Design review of an antibody Fv against an Acidobacteriaceae conserved domain protein

The target, a conserved domain protein from Acidobacteriaceae, possibly one domain of it: MAIRLMEAWALLLYFDCLMRFGNFEKLYAAVRSCPRRQSSHADLDALCRAMDLACVFYFKRVLCLQRSAATAVMFRRQGYAADLVIGVQLLPFYSHAWVECNGRVVNDRPYVRDKFQVLERC

The starting Fv: VH: QVQLVQSGAEVKKPGASVKVSCRASGYNIKYYALHWVRQAPGQGLEWMGWSLAAAGVTNYTQKFQGRVTLTTDTSINTAYMELSRLRPDDTAVYYCARSIGFFNPFGGLDPWGQGTLVTVSS VL: QSVLTQPPSASGSPGQSVTISCTGTSNNIGGYDYVSWYQHHPGKAPKLMIYEVSKRASGVPDRFSGSKSGNTASLTVSGLQAEDEADYYCNSAAIGDTVVFGGGTKLTVL

A model of the two together, with the target as the first chain:
């Protein structure tokens, strides 16, 4: 609850800094290297609510890539098999990011899988 | 250091096929589109196609549709361009080149391979 | 037969500025902001100078600049130097997720 809110906010800050002082490839690699922990502890809906609340308290607008990277890491720290999914529209190039868990989109609308061509997941 | 190294020059007869390799080092070829561009003697640069291994997507100019095949072996970080039913006017230097955009095929092309001369004798 | 039209040649004296045009259609330059410029010395691989209309590639001096208006992109080389003598090619993303090149411009430094 309060611990999950602080964790979510810290992850938002971490990925904000990584996007600002790094690049997309470094963010993707950071998520790819994050291991799934062996235990599942918190309820999935509680994790989503914590992330949503952290986004409300964040001091600037939270981007979809930032939120999705933070969500994937937070879920894996709680033992969930969470994937960061990158989808694109090629021309003009536009990218979108979301999280899937157990084959389901968990932090965005379900139609994102159909709207974007999935390039990669980690 | 990001580098593309191509296979050596080839001499072919009309009707044959040629397969040019392009080995990448310093980055993962899976995540960046690889373009193939040729230059016939006394002519300008001609775009042939691109491939993005992460998505399993390829695109070709209509001129080469049905004659060109682009493949990638991500395990050895190497891409291939095969051109079939060769004609004397396929005599050219063939280049591979990486798009600088992560997942984005429409970034600028950097680096380029050193080029592979393919001579098709009549 | 190039899809994008460039002048076949351009010239200028050392220290002057030269602008090379690249004209396409709404299906390429006019519709998308994915124009690149390449410098090509004979016997070498092409070198990326400008991408996404106006962004300079790493290590490219700021005397090279790019822009576009409507269906025409432009490369401007200011403060011409002898080493700038080369062929220059534009390219653009095009409808159908493809790429098209210009015919090239031979830049001569007088």
């Amino acid at each position: 609850m309060a611990i999950r809110l602080m964790e979510a906010w810290a992850l938002l800050l971490y990925f904000d800094c990584l996007m600002r002082f790094g690049n997309f490839e470094k963010l993707y690699a950071a998520v790819r290297s994050c291991p799934r922990r062996q235990s599942s502890h918190a309820d999935l809906d509680a994790l989503c609510r914590a992330m949503d609340l952290a986004c409300v308290f964040y001091f600037k607008r939270v981007l979809c890539l930032q939120r999705s990277a933070a969500t994937a890491v937070m879920f894996r720290r709680q033992g969930y098999a969470a994937d960061l999914v990158i989808g694109v529209q090629l021309l003009p190039f536009y990218s979108h990011a979301w999280v899937e868990c157990n084959g389901r989109v968990v932090n965005d609308r379900p139609y994102v899988r159909d709207k974007f061509q999935v390039l990669e997941r980690c | 250091q990001v580098q593309l190294v191509q296979s050596g020059a080839e001499v072919k007869k009309p009707g044959a096929s040629v397969k040019v390799s392009c080995r990448a080092s310093g980055y993962n070829i899976k995540y960046y589109a690889l373009h193939w561009v040729r230059q016939a003697p006394g002519q300008g640069l001609e775009w042939m196609g691109w491939s993005l291994a992460a998505a399993g997507v390829t695109n070709y100019t209509q001129k080469f549709q049905g004659r060109v095949t682009l493949t990638t072996d991500t395990s050895i970080n190497t891409a291939y361009m095969e051109l079939s039913r060769l004609r004397p006017d396929d005599t050219a230097v063939y280049y591979c080149a990486r798009s600088i955009g992560f997942f984005n095929p429409f970034g600028g092309l950097d680096p380029w391979g050193q080029g592979t001369l393919v001579t098709v004798s009549s | 037969q190039s899809v994008l039209t460039q002048p076949p040649s351009a010239s200028g004296s050392p220290g002057q500025s030269v602008t090379i045009s690249c004209t396409g259609t709404s299906n390429n330059i006019g519709g998308y902001d994915y124009v690149s410029w390449y410098q090509h010395h004979p016997g070498k691989a092409p070198k990326l100078m400008i991408y996404e209309v106006s962004k300079r590639a790493s290590g490219v001096p700021d005397r090279f600049s790019g822009s576009k208006s409507g269906n025409t992109a432009s490369l401007t080389v200011s403060g011409l130097q002898a080493e700038d003598e080369a062929d220059y090619y534009c390219n653009s993303a095009a409808i159908g997720d493809t790429v098209v090149f210009g015919g090239g411009t031979k830049l001569t430094v007088l």

The target site combines a helical face (Phe24, Glu25, Tyr28, Arg32), strand residues (Ile86, Val88, Gln117 to Glu120) and a hydrophobic loop (Leu90, Leu91, Pro92, Phe93). At the start, CDR-H1 meets the helix and Glu120, CDR-H2 touches Leu90 and Leu119, CDR-H3 spans all three regions, and the light chain rests on the loop. Antibody numbering is sequential along each chain.

All structures and binding effects here are computed predictions, not measurements. Each variant is built on and compared with the best design so far, called the template.

1. With arginine in place of heavy-chain Ala55 and isoleucine in place of heavy-chain Asn104, the complex is predicted to be more loosely bound. In the template, Ala55 packs against target Leu119 and Asn104 against target Phe93. The variant has no reliable pose, so its contacts are unknown. A long, charged arginine may fit poorly beside leucine, and branched isoleucine may disturb CDR-H3, but their effects cannot be separated.

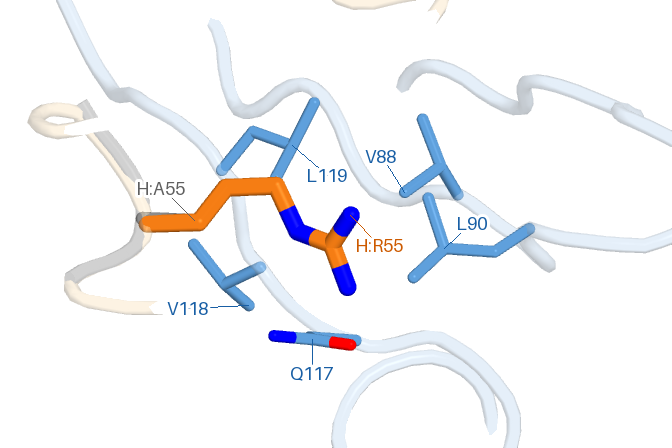
Arginine in place of heavy-chain Ala55, laid onto the template's pose near target Leu90, Gln117 and Leu119, with the old side chain gray, the new one orange and target residues blue. These views use one predicted model apiece and draw its polar contacts as dashes; the discussion ignores those that don't recur across predictions.

2. Incorporating methionine in place of heavy-chain Leu34, proline in place of heavy-chain Phe102 and isoleucine in place of light-chain Thr98 is expected to leave affinity about the same. Positions 34 and 98 make no steady target contact before or after. Proline gives up the ring's packing on target Phe24, Glu25 and Tyr28 and only grazes Phe93. Heavy-chain Tyr31 picks up Phe24 and heavy-chain Phe103 picks up Phe93, while heavy-chain Leu52 leaves Leu119. The neighbouring rings may be compensating. The edits are not kept.

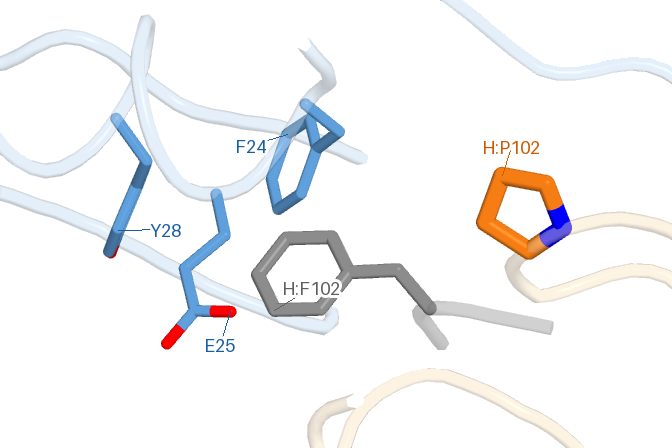
Proline in place of heavy-chain Phe102, with target Phe24, Glu25 and Tyr28.

3. The binder with methionine in place of heavy-chain Phe103, histidine in place of heavy-chain Asn104 and leucine in place of heavy-chain Phe106 is a weaker predicted hit than the template. Phe103 ordinarily bridges target Phe24, Ile86, Leu119 and Glu120, while Asn104 meets Phe93 and Phe106 covers Leu90 and Leu91. No dependable pose emerges. Losing two broad, rigid rings could weaken the centre of the interface, though the histidine may also contribute.

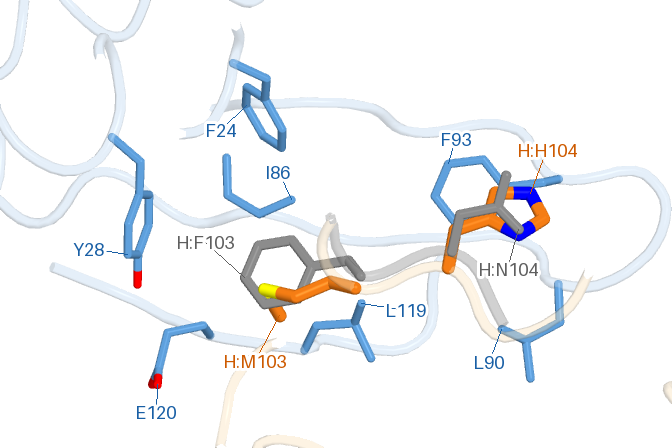
Methionine and histidine in place of heavy-chain Phe103 and Asn104, laid onto the template's pose near target Phe24, Ile86, Phe93 and Leu119.

4. After histidine goes in place of heavy-chain Asn104 and leucine in place of heavy-chain Phe106, the binder is predicted to hold the target more loosely than the template does. The pose is again uncertain, although Phe103 is intact. These two edits to residues facing the target's Leu90 to Phe93 loop therefore suffice for a loss, and variant 3 cannot be blamed simply on its methionine.

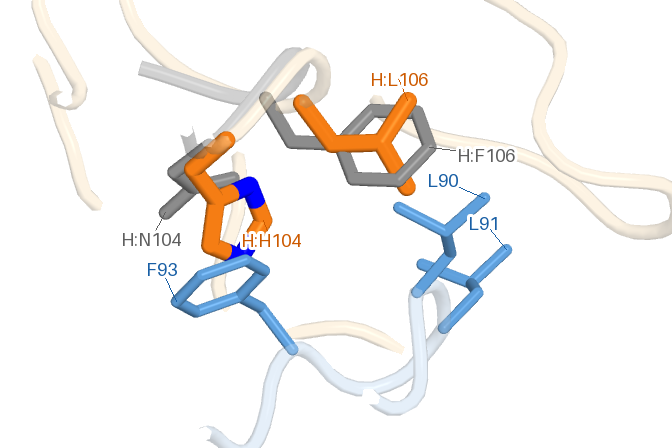
Histidine and leucine in place of heavy-chain Asn104 and Phe106, laid onto the template's pose near target Leu90, Leu91 and Phe93.

5. Carrying phenylalanine in place of heavy-chain Asn104, the modelled complex appears less stable than the template. A ring beside target Phe93 might seem a natural match, yet this edit alone leaves the binder without a trustworthy pose. Asparagine may help shape CDR-H3 in a way its packing on Phe93 does not reveal, which would also fit variants 1, 3 and 4.

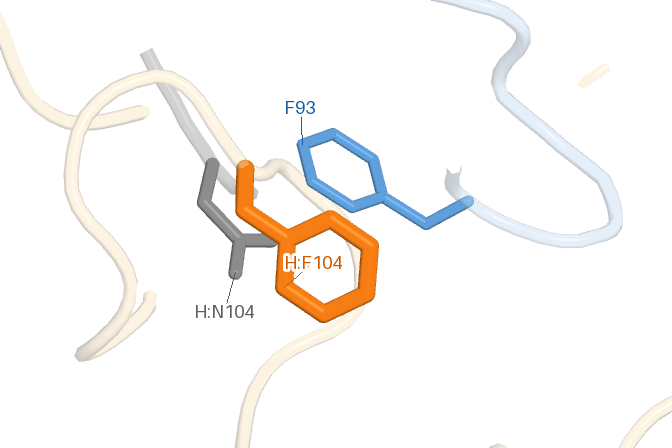
Phenylalanine in place of heavy-chain Asn104, with target Phe93.

6. With arginine in place of light-chain Tyr32 and proline in place of light-chain Asp97, the complex seems more loosely bound in the prediction. The original residues pack on target Leu91 and Leu90 respectively, and the variant cannot be placed with confidence. Arginine may cover a leucine less well than a ring does, and proline may bend CDR-L3. Either could account for the loss.

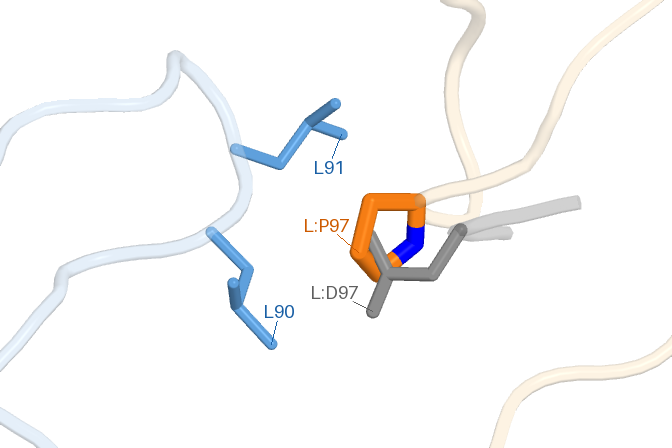
Proline in place of light-chain Asp97, with target Leu90 and Leu91.

7. Incorporating aspartate in place of light-chain Tyr34 is predicted to reduce affinity. The tyrosine packs on target Leu91 and Pro92 and hydrogen-bonds to the backbone of Phe93. The variant yields no reliable pose. Aspartate is probably too short to do either job, and it brings a charge to a nonpolar patch.

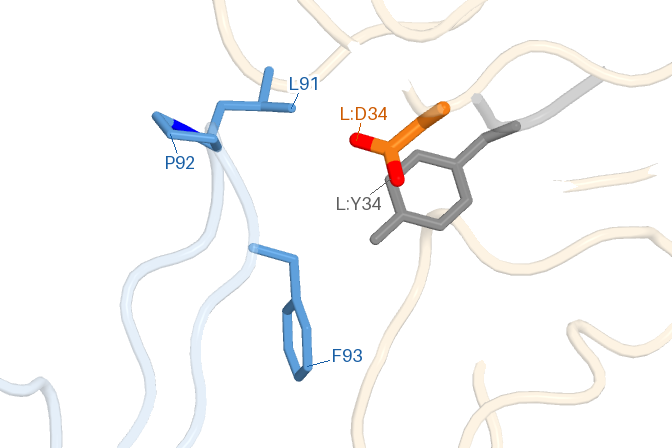
Aspartate in place of light-chain Tyr34, with target Leu91, Pro92 and Phe93.

8. The binder with glutamate in place of heavy-chain Tyr32 and tyrosine in place of heavy-chain Phe102 is a far stronger predicted hit than the template. Position 32 loses its hydrogen bond to target Glu25 and has no steady contact left, but heavy-chain Asn28 now packs on Glu25 and hydrogen-bonds to it. Tyr102 keeps target Phe24, though not Glu25 or Tyr28. Heavy-chain Tyr31 gains Phe24, and heavy-chain Leu52 loses its packing on Leu119. The binder seems to settle differently against the helix, but these contacts do not explain so large a gain. Both edits enter the template.

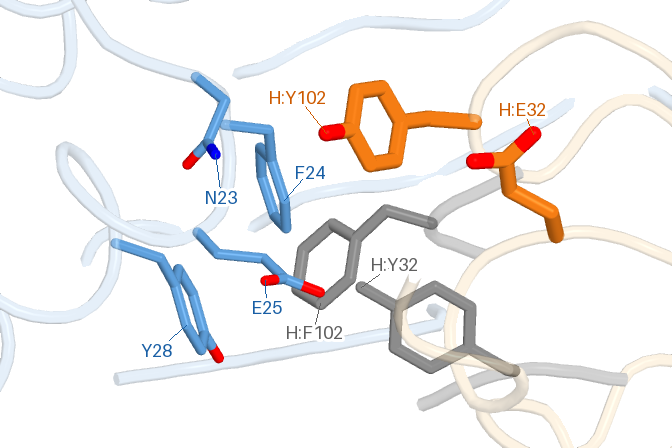
Glutamate and tyrosine in place of heavy-chain Tyr32 and Phe102, with target Asn23, Phe24, Glu25 and Tyr28.

9. After tyrosine goes in place of heavy-chain Asn28 and methionine in place of light-chain Asp97, the binder is expected to hold on far more loosely than the template does. The edits replace a hydrogen-bond partner of target Glu25 and a residue packed on target Leu90, and the pose becomes uncertain. Asp97 has now changed in two losing variants, but never alone, so its importance is only suspected.

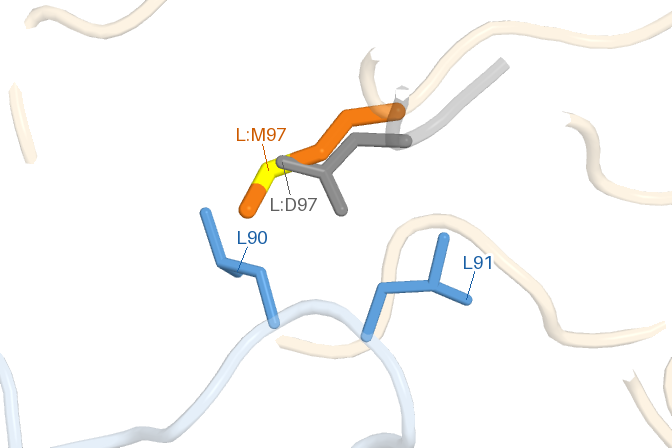
Methionine in place of light-chain Asp97, with target Leu90 and Leu91.

10. Carrying tryptophan in place of heavy-chain Tyr31, methionine in place of heavy-chain Leu52 and glutamate in place of light-chain Ile95, the modelled complex appears more stable than the template. Where Tyr31 packs on target Phe24 and Glu25, tryptophan also reaches Tyr28 and Glu120 and adds a hydrogen bond to Glu25. Positions 52 and 95 only brush target Leu119 and Leu91 respectively, before and after. The larger ring spanning helix and strand is a plausible explanation, although it is not tested alone. All three edits are carried forward.

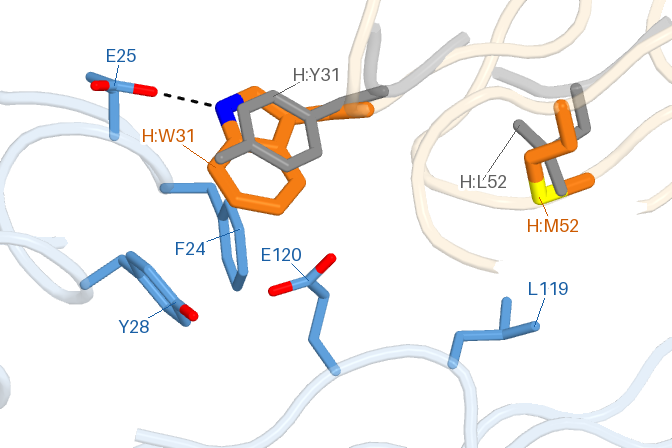
Tryptophan and methionine in place of heavy-chain Tyr31 and Leu52, with target Phe24, Glu25, Tyr28, Leu119 and Glu120.

11. With tyrosine in place of heavy-chain Glu32, the complex is predicted to be more tightly bound. The restored tyrosine only just touches target Glu25, while heavy-chain Tyr102 gains packing there. Heavy-chain Trp31 loses its hydrogen bond to Glu25, and heavy-chain Lys30 comes close to the like-charged target Arg32. Removing a negative charge near Glu25 may outweigh those costs. The result also suggests that Tyr102 drives the gain in variant 8, though the surrounding sequence has since changed. This becomes the template.

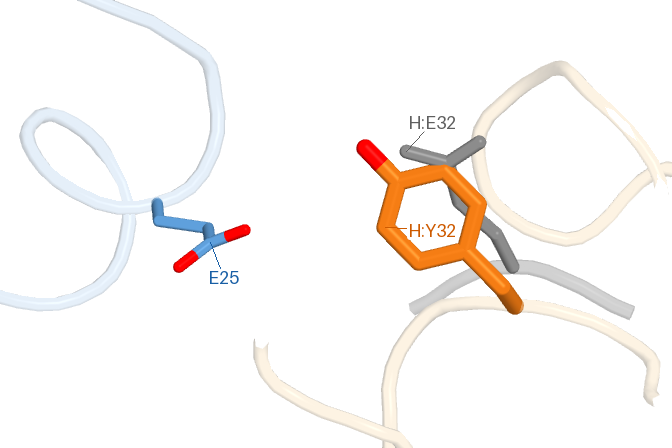
Tyrosine in place of heavy-chain Glu32, with target Glu25.

12. Incorporating aspartate in place of heavy-chain Ala55, leucine in place of heavy-chain Phe103 and tyrosine in place of heavy-chain Phe106 is expected to reduce affinity sharply. Asp55 still packs on target Leu119 but lacks alanine's backbone-to-backbone hydrogen bond with it. Leu103 keeps Phe93 and Leu119 and gains Val88, but loses Phe24, Ile86 and Glu120. Tyr106 retains Leu90 and Leu91. Heavy-chain Tyr102 also loses Glu25, and light-chain Tyr34 loses Pro92. The smaller side chain at 103 and the missing strand bond are likely contributors, in unknown shares.

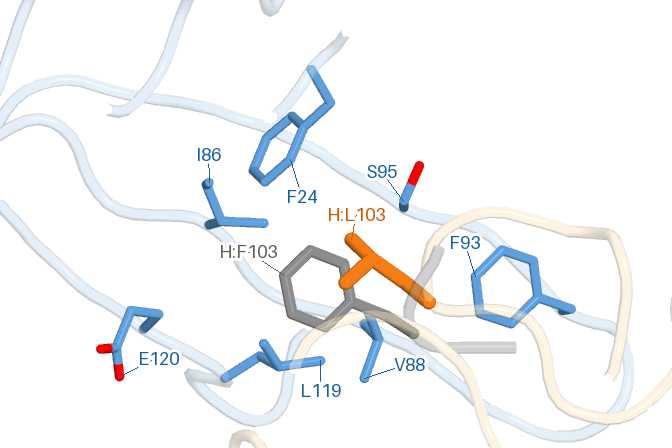
Leucine in place of heavy-chain Phe103, with target Phe24, Ile86, Val88, Phe93, Leu119 and Glu120.

13. The binder with phenylalanine in place of heavy-chain Tyr102 and threonine in place of heavy-chain Asn104 is a far weaker predicted hit than the template. Phe102 keeps target Phe24 but loses Glu25, and Thr104 still packs on Phe93. Elsewhere on the heavy chain, Ala54 loses Leu119, Phe103 loses Glu120 and Pro105 loses Phe93. New hydrogen bonds from heavy-chain Asn28 and Trp31 to Glu25 evidently do not compensate. Either edit could be responsible. If threonine is, bulk alone cannot explain the sensitivity of position 104.

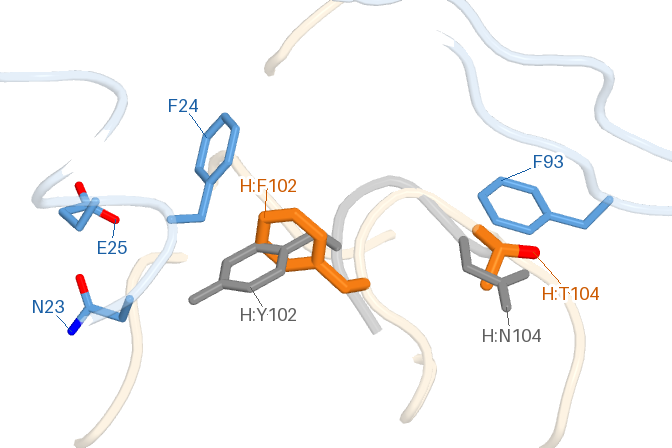
Phenylalanine and threonine in place of heavy-chain Tyr102 and Asn104, with target Asn23, Phe24, Glu25 and Phe93.

14. After glutamate goes in place of heavy-chain Lys30 and tyrosine in place of heavy-chain Asn104, the binder is predicted to hold on more loosely than the template does. Lys30 packs on target Glu120 and forms a salt bridge with it. Glutamate removes the like-charge pairing with target Arg32, but replaces that bridge with two neighbouring acids. Tyr104 still meets Phe93, while heavy-chain Phe103 loses Phe93 and heavy-chain Tyr102 loses Glu25. Both charge reversal and a disturbed CDR-H3 are plausible causes.

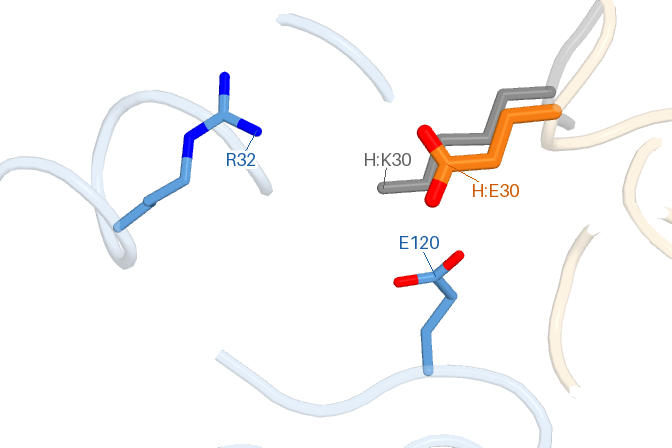
Glutamate in place of heavy-chain Lys30, with target Arg32 and Glu120.

15. Carrying proline in place of light-chain Ala57, the modelled complex appears about as stable as the template. Neither residue at this CDR-L2 position makes steady contact with the target, which probably explains the indifference. The edit is not kept.

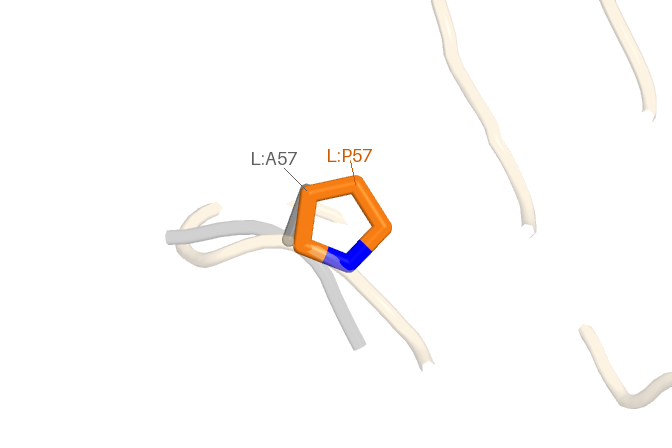
Proline in place of light-chain Ala57, with no target residue close enough to be drawn.

16. With lysine in place of heavy-chain Ala54, the complex is predicted to be about as tightly bound. Alanine packs on target Leu119 and Glu120. Lysine keeps Leu119 and hydrogen-bonds to the backbone of Val118, but forms no salt bridge with Glu120. Heavy-chain Val57 gains Gln117 and Leu119 as heavy-chain Ala55 loses its packing on Leu119. The exchanges seem to cancel, and the template stands.

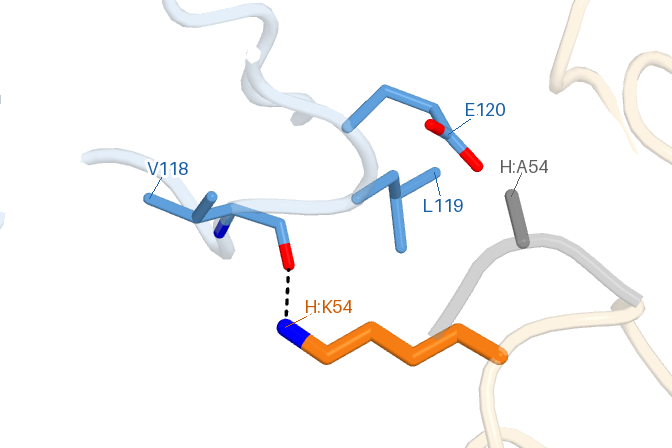
Lysine in place of heavy-chain Ala54, with target Val118, Leu119 and Glu120.

The best design overall is variant 11, which has a confidently modelled interface and is predicted to bind far better than the start. It differs from the start by heavy-chain Trp31, Met52 and Tyr102 and light-chain Glu95.

Its sequence: VH: QVQLVQSGAEVKKPGASVKVSCRASGYNIKWYALHWVRQAPGQGLEWMGWSMAAAGVTNYTQKFQGRVTLTTDTSINTAYMELSRLRPDDTAVYYCARSIGYFNPFGGLDPWGQGTLVTVSS VL: QSVLTQPPSASGSPGQSVTISCTGTSNNIGGYDYVSWYQHHPGKAPKLMIYEVSKRASGVPDRFSGSKSGNTASLTVSGLQAEDEADYYCNSAAEGDTVVFGGGTKLTVL

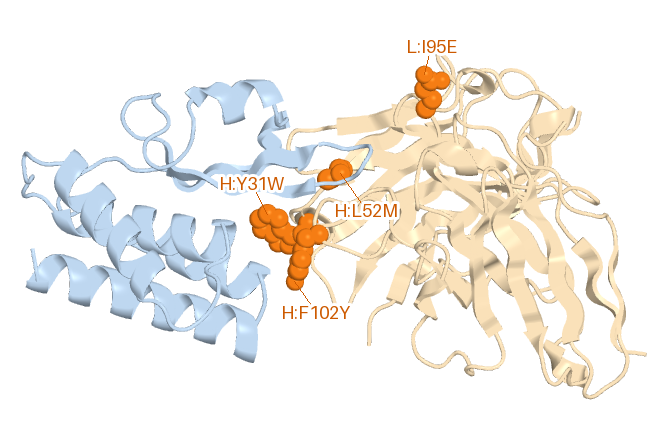
The whole final complex, with the target pale blue, the binder pale orange and the side chains that differ from the start as orange spheres.

The predictions favor a largely aromatic binding surface. Against the target helix, that means tryptophan at heavy-chain 31, reaching Phe24, Glu25, Tyr28 and Glu120, and tyrosine at heavy-chain 102. Along the strand, they favor heavy-chain Lys30 paired with Glu120 and a small heavy-chain Ala55 bonded to the Leu119 backbone. Heavy-chain Phe103 ties helix, strand and loop together. The target's Leu90 to Phe93 loop is covered by heavy-chain Trp50, Asn104, Pro105 and Phe106 and light-chain Tyr32, Tyr34 and Asp97, although Trp50 and Pro105 are never varied.

Single edits give the firmest guidance: keep light-chain Tyr34 over aspartate, heavy-chain Tyr32 over glutamate, and heavy-chain Asn104 over phenylalanine. Every other replacement of Asn104 also occurs in a losing variant. With less certainty, because the edits come in groups, the predictions disfavor an acid facing target Glu120, charged residues at heavy-chain 55, and nonaromatic side chains at heavy-chain 103 and 106. Heavy-chain 54 tolerates lysine and light-chain 57 tolerates proline, with no predicted benefit from either.